Antibody substitutions at the surface of ThiS

Let us start with a phenylalanine, an aromatic ring lying on a strand beside a loop rich in charged residues. It belongs to our target, the thiamine biosynthesis protein ThiS from Micrococcales, and facing it is an antibody Fv. Every structure and binding outcome here is a computational estimate, and none has been measured.

The target sequence is: MPSAPVRVILPGMLRDLVGGVAEIEVESPGETQTVAELLDRAFSGHRILDGKVRDERGQIRRHVKVFVNGEDATRGEGVGAPVPAGARVHIINAVSGG

The starting antibody is: VH: EVQLVQSGAEVKKPGESLKISCKGSGYDFTEYAIAWVRQMPGKGLEWMGMILALIDFTRYSPSFQGQVTISADKSITTAYLQWSSLKASDTAMYYCARRPTPRGSGLDYWGQGTLVTVSS VL: DIVMTQTPLSSPVTLGQPASISCRSSQSLVYSKGNNALSWLQQRPGQPPRLLIYKASNRASGVPDRFSGSGAGTDFTLKISRVEAEDVGVYYCMQTLRHPYTFGGGTKVEIK

Here is the predicted structure of the unmutated complex.
Amino acid sequence: MPSAPVRVILPGMLRDLVGGVAEIEVESPGETQTVAELLDRAFSGHRILDGKVRDERGQIRRHVKVFVNGEDATRGEGVGAPVPAGARVHIINAVSGG
Amino acid sequence: EVQLVQSGAEVKKPGESLKISCKGSGYDFTEYAIAWVRQMPGKGLEWMGMILALIDFTRYSPSFQGQVTISADKSITTAYLQWSSLKASDTAMYYCARRPTPRGSGLDYWGQGTLVTVSS
Amino acid sequence: DIVMTQTPLSSPVTLGQPASISCRSSQSLVYSKGNNALSWLQQRPGQPPRLLIYKASNRASGVPDRFSGSGAGTDFTLKISRVEAEDVGVYYCMQTLRHPYTFGGGTKVEIK
């Protein structure tokens, strides 16, 4: 049976880059994938959007947080964090002065 | 310093509604999840679900999905657990607990508990 | 759901002697290299649970060093090096790898 898609929920500031869409559905090729693999798929053909989320080394930018089912991947495994099939992934901008 | 203060004990009849609260203080309420944990009399602990107010994310244990509502009000740093129609089997102690957002974190601070008694 | 199995169910201990509690999970709790999503909680009589250990081996703030956690993968242990009267209560392991989070059945530590 196909795995449930992952829902990538974008912060409001970035939605204009994809025509105002609030979220991107991404196929899960198995029971799990990494955040890096998820973002590669989600942002395929959206190089500017990807650049707003990841730096040139492919790491999450320091003003961006990525949550996998409510757990902050940014402060842990980073782009290596696992994303199960059917997960809700939230990308937000950290607006505090840090 | 960090405190989770829960609303007081409740005595209810089957079929009545109930909303209990958990007020967090001493920390940035939006940056930590609040989990609800049930303990039936003389029994162990059961995770009911959680809310992370920062991203308006709510998750329920399958055993409690559709049985309760978890919500929060960021403006008063308060999380809620709510039943639309109580059953006698809902008689239990209910705890809220705070969870740091990184993976592998535990439930680092706990409320004092709210005893809910549901009887005819 | 990840099943957490705790042994023993009861651990009567002489004051000043060690206690050891075992927790086994139905799936590996490794979430990154060297890191396990396993916590230990203490519940003293009439009190809410209190976090003792997170990430299998890290003591929470204010927890005495007589408490130690060890293990990885599916097998974990909480040790109390010298049981004191205040250590009476029920101890739970908890996994935080996947929703729903699940607990072991508890181990009652009591003074004999």

Antibody residues carry HC or LC, for heavy or light chain, and all other residues belong to the target. Numbering runs sequentially along each chain. We compare each design with the parent sequence, meaning the best one so far.

Our first substitution, HC L52->N, is predicted to improve binding. In this second heavy-chain loop, leucine rests against F67, our phenylalanine, and G70. Asparagine keeps those contacts and adds a hydrogen bond to the G70 backbone, something leucine's side chain cannot offer. That plausibly explains the gain, although contacts also shift elsewhere. We carry HC N52 forward.

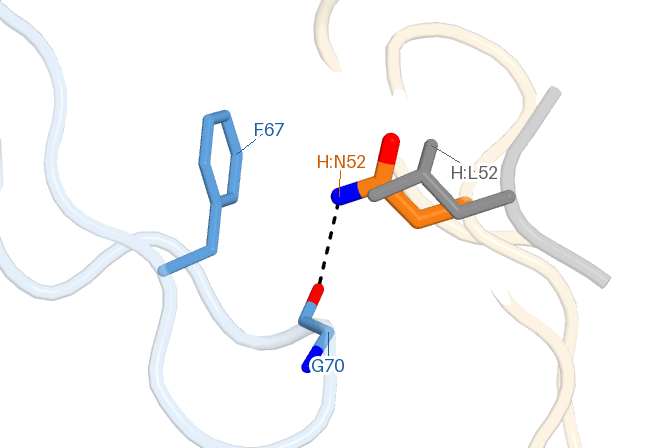
HC L52->N beside F67 and G70, with the old side chain gray, the new one orange and target residues blue. In every panel, a dashed line is a polar contact in that particular model; the text follows the consensus of the predictions, so the two can differ.

Next, HC F57->L, HC T101->Q and LC Y101->R together rank far worse. In the parent sequence, HC F57 lies across N69, G70, R88 and H90, HC T101 touches D72 and R75, and LC Y101 hydrogen-bonds to E71. The variant cannot be placed reliably on the target, so we cannot tell which change matters.

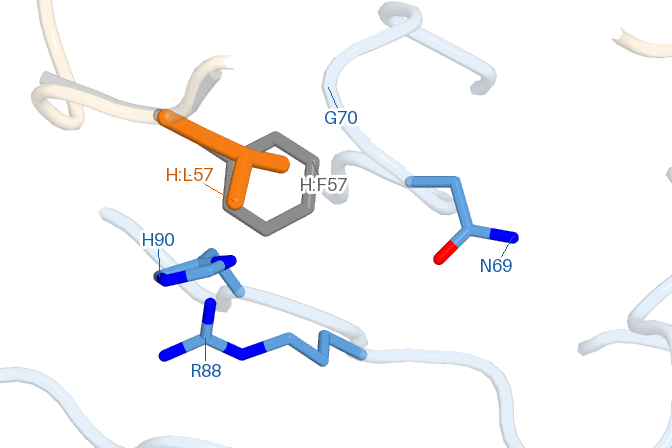
HC F57->L with N69, G70, R88 and H90.

Pairing HC N52->L with HC T101->S is predicted to be very harmful. Leucine gives up the bond to the G70 backbone, and serine, a methyl group smaller than threonine, keeps D72 but loses R75. Both losses may contribute.

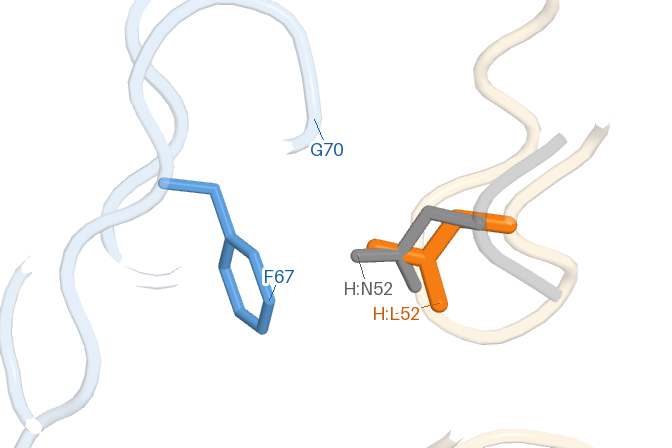
HC N52->L next to F67 and G70.

With HC T101->R and LC R98->Y, the design ranks better. The new arginine, in the third heavy-chain loop, forms a salt bridge with D72 and reaches F67, though it comes close to the positive K65. LC position 98 only grazes the target before and after, so HC R101 is the likelier contributor, but it is not tested alone. Both enter the parent sequence.

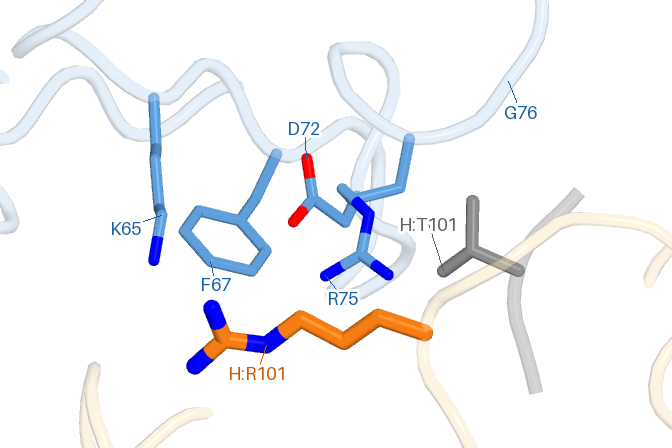
HC T101->R among K65, F67, D72 and R75.

Now take HC M50->N, HC R101->K and LC H99->Y, which are predicted to impair binding severely. They replace a methionine lying against G70 and E71, the arginine paired with D72, and a histidine hydrogen-bonded to E71. No dependable model of the complex emerges to show what the replacements do.

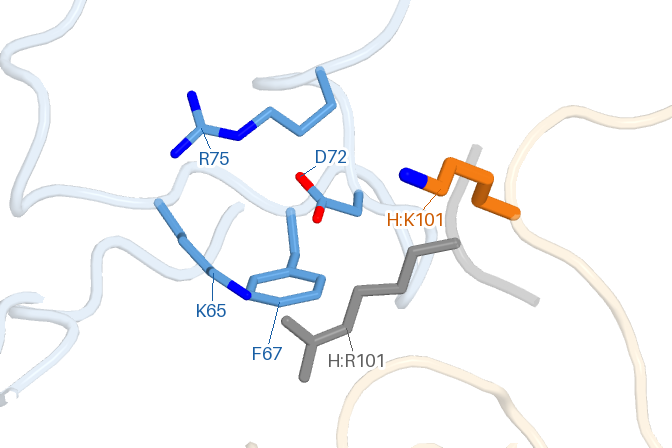
HC R101->K with K65, F67, D72 and R75.

At the same positions, HC M50->Q, HC R101->W and LC H99->Y are predicted to be harmless, with no clear gain. Glutamine hydrogen-bonds to E71, while the tyrosine makes no lasting contact. Tryptophan gives up the salt bridge but spreads over G70, E71, D72 and R75. Gains and losses may cancel, and the parent sequence stays.

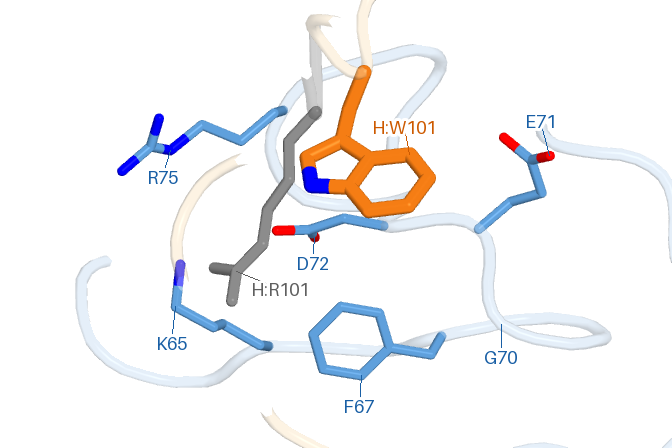
HC R101->W near G70, E71, D72 and R75.

The combination of HC I55->W, HC R59->E and LC Y31->H ranks far worse. The isoleucine normally nestles against F67, H90 and I92, the arginine touches N69, and the tyrosine touches E77. Tryptophan may be too bulky, and glutamate may be unwelcome near an acidic loop, but without a trustworthy structure these remain guesses.

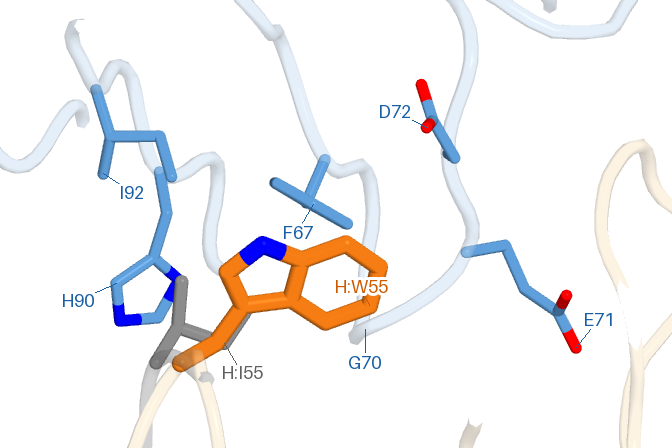
HC I55->W, laid onto the parent's pose, with F67, H90 and I92.

For HC R59->T, HC P102->A and LC L97->Y, the prediction is a large loss of binding. Threonine now scarcely reaches N69, alanine only brushes R75, and the tyrosine finds no stable partner. Thinner contact along the target loop is a reasonable reading, though no substitution is isolated.

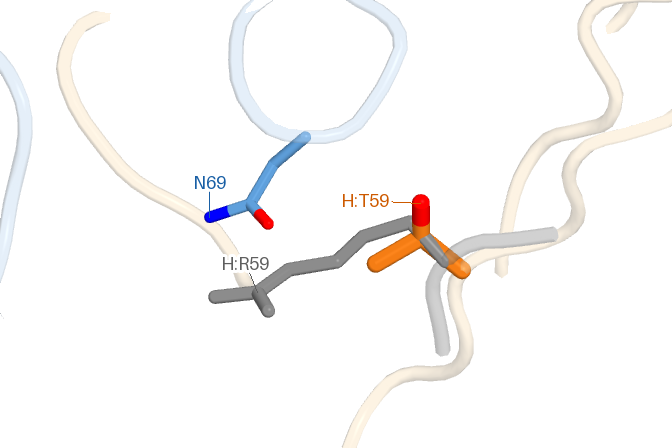
HC R59->T beside N69.

On its own, HC M50->H is predicted to be very harmful. A rigid ring may not fit where flexible methionine lies against G70 and E71. We know which substitution is responsible, but the modelled complex is too uncertain to confirm why.

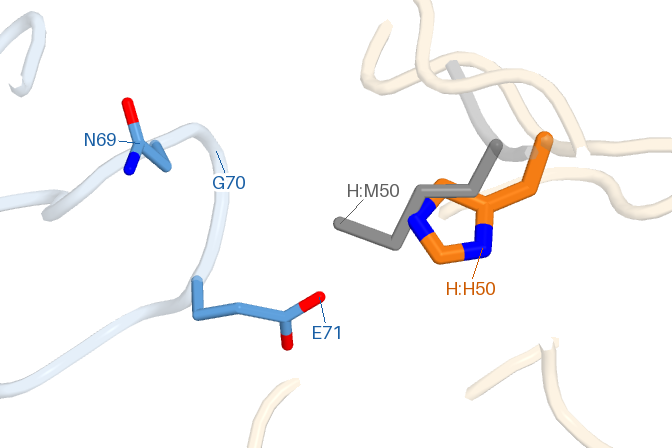
HC M50->H with N69, G70 and E71.

HC G106->P leaves the ranking about where it was. Neither residue keeps contact with the target. Other contacts rearrange, with HC R99 and HC R103 settling against E71 as HC M50 lets go, and the proline is not adopted from this design.

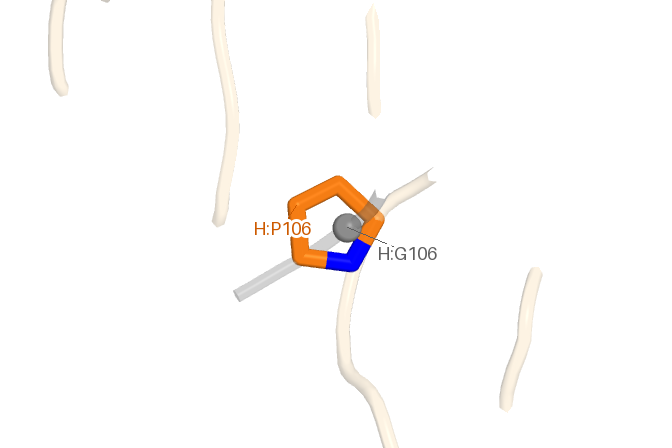
HC G106->P, with no target residue close enough to draw.

Taken alone, HC R101->K is predicted to impair binding. Lysine keeps the D72 salt bridge and still sits near K65, but it loses contact with F67 and R75. So positive charge does not seem sufficient here, and arginine's broader end may help offset the repulsion from K65.

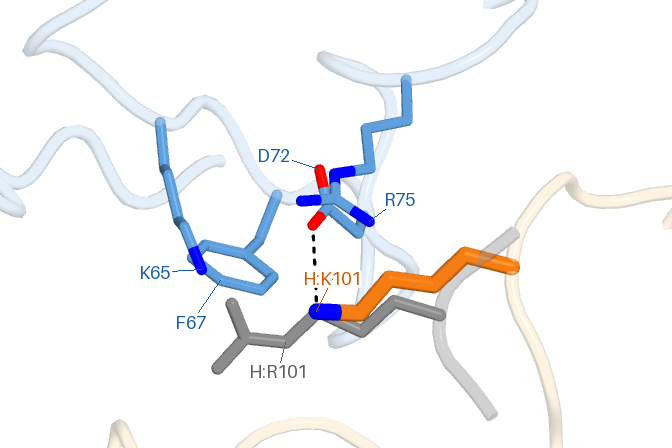
HC R101->K amid K65, F67, D72 and R75.

Together, HC R99->K, HC R101->T and HC G106->P are predicted to be helpful. Lysine preserves the salt bridge to E71. Threonine trades the D72 salt bridge for a backbone-to-backbone hydrogen bond and removes the positive charge near K65, while proline stays off the target. Elsewhere, HC R59 gains a salt bridge to E71 and HC P102 reaches D72. Proline alone made little difference, so the gain presumably needs at least one of its companions. All three join the parent sequence.

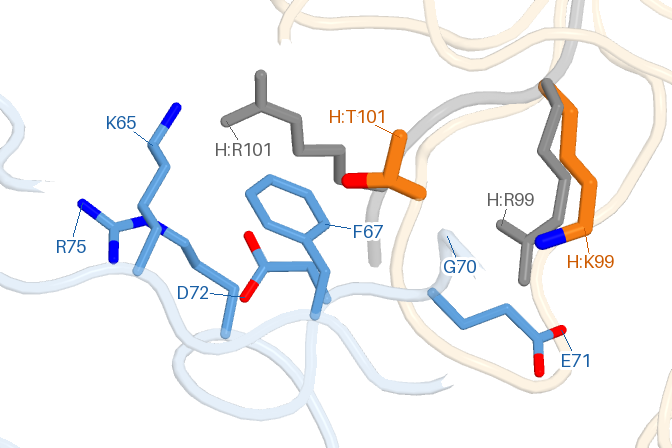
HC R101->T and HC R99->K with K65, E71 and D72.

A design carrying HC I55->N and HC P102->H ranks far worse. It puts a polar amide where isoleucine meets F67, H90 and I92, and removes the proline resting on D72 and R75. Hydrophobic contact or loop shape could suffer, but we have no reliable binding arrangement to inspect.

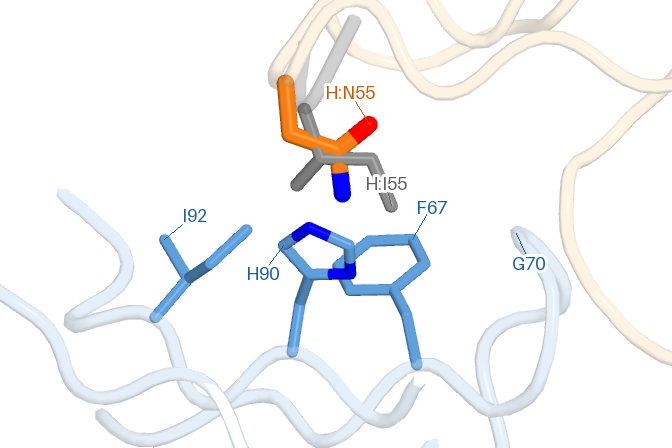
HC I55->N facing F67, H90 and I92.

HC R59->S, HC T101->E and HC R103->M are predicted to impair binding greatly. The arginines' salt bridges to E71 and E77 disappear. Glutamate pairs with K65 but sits close to the negative D72, and methionine finds V68, A81 and P82. The new contacts apparently cannot make up for a poorer charge match with the acidic loop.

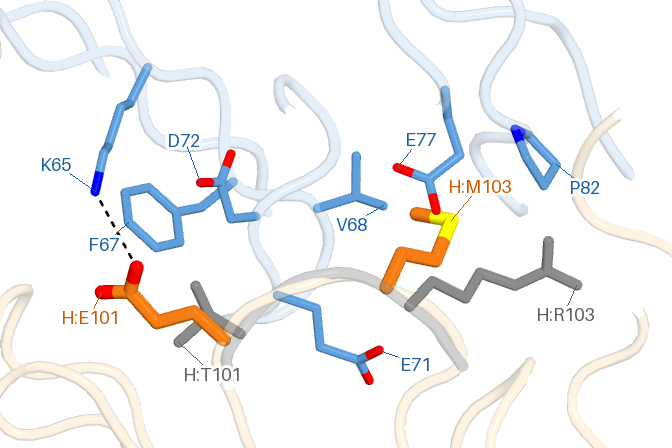
HC R103->M and HC T101->E with K65, D72, E77 and P82.

When HC N52->Y comes with LC Y31->R, the design ranks worse. The new tyrosine touches F67 but lacks the bond to G70, while the arginine lies against G76 and E77. HC L54 also loses F67. This fits a preference for asparagine at HC position 52, though the light-chain change may contribute.

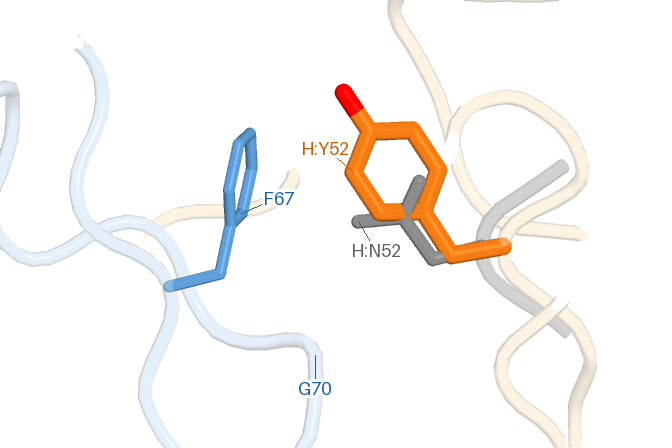
HC N52->Y alongside F67 and G70.

Combining HC T101->F, HC R103->K and LC T96->E is predicted to be harmful. Phenylalanine keeps the D72 backbone bond and adds contact with F67. Lysine still pairs with E77 but no longer covers E71 and P82, and the glutamate has no steady partner. HC R59 also loses its bridge to E71, so a looser hold there may be the cost.

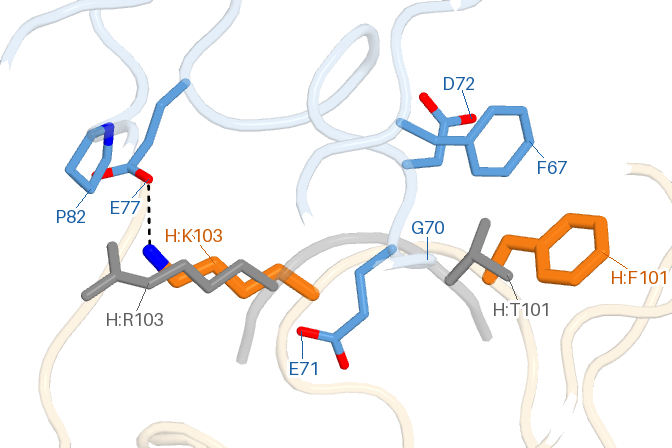
HC T101->F and HC R103->K with F67, E71, E77 and P82.

The single substitution HC K99->H is predicted to be harmless, ranking about level. Yet histidine makes no lasting contact, and both this position and HC R59 lose their salt bridges to E71. The contacts do not explain this tolerance. The parent sequence is retained.

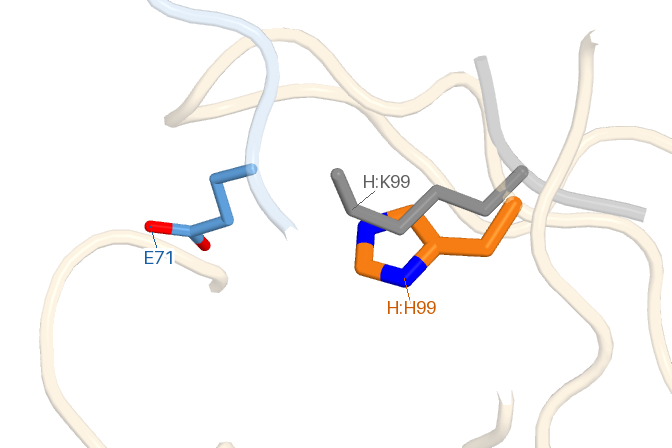
HC K99->H near E71.

The best design overall therefore carries HC L52->N, HC R99->K, HC G106->P and LC R98->Y, with HC position 101 back at threonine. It ranks far better than the start, and its interface is predicted with confidence.

Its sequence is: VH: EVQLVQSGAEVKKPGESLKISCKGSGYDFTEYAIAWVRQMPGKGLEWMGMINALIDFTRYSPSFQGQVTISADKSITTAYLQWSSLKASDTAMYYCARKPTPRGSPLDYWGQGTLVTVSS VL: DIVMTQTPLSSPVTLGQPASISCRSSQSLVYSKGNNALSWLQQRPGQPPRLLIYKASNRASGVPDRFSGSGAGTDFTLKISRVEAEDVGVYYCMQTLYHPYTFGGGTKVEIK

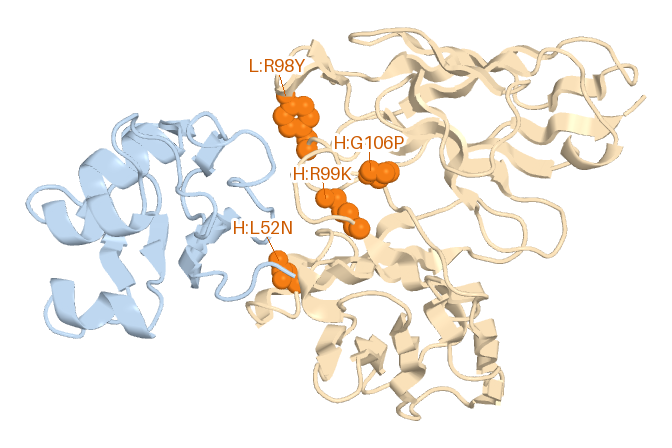
The whole final complex, with the target pale blue, the antibody pale orange and side chains that differ from the start as orange spheres.

So what does this target want? Over the strands, the predictions favor hydrophobic side chains: HC L54 and HC I55 on F67 and I92, and the aromatic HC F57 by R88 and H90. That advice rests on contacts and on combined substitutions. Better isolated is the preference for asparagine at HC position 52, a small polar side chain that can bond to the G70 backbone.

Along the charged loop, the predictions favor arginines at HC positions 59 and 103 facing E71 and E77, with LC Y101 bonding to E71 and LC Y31 resting on E77. HC T101 meets the backbone of D72, and HC P102 lies against D72 and R75. HC position 99 accepts histidine, so not every modelled salt bridge is needed.

The predictions argue against histidine at HC position 50, and against lysine in place of arginine at HC position 101. More tentatively, they discourage a very bulky or polar residue at HC position 55, replacing HC P102, or stripping the arginines from HC positions 59 and 103.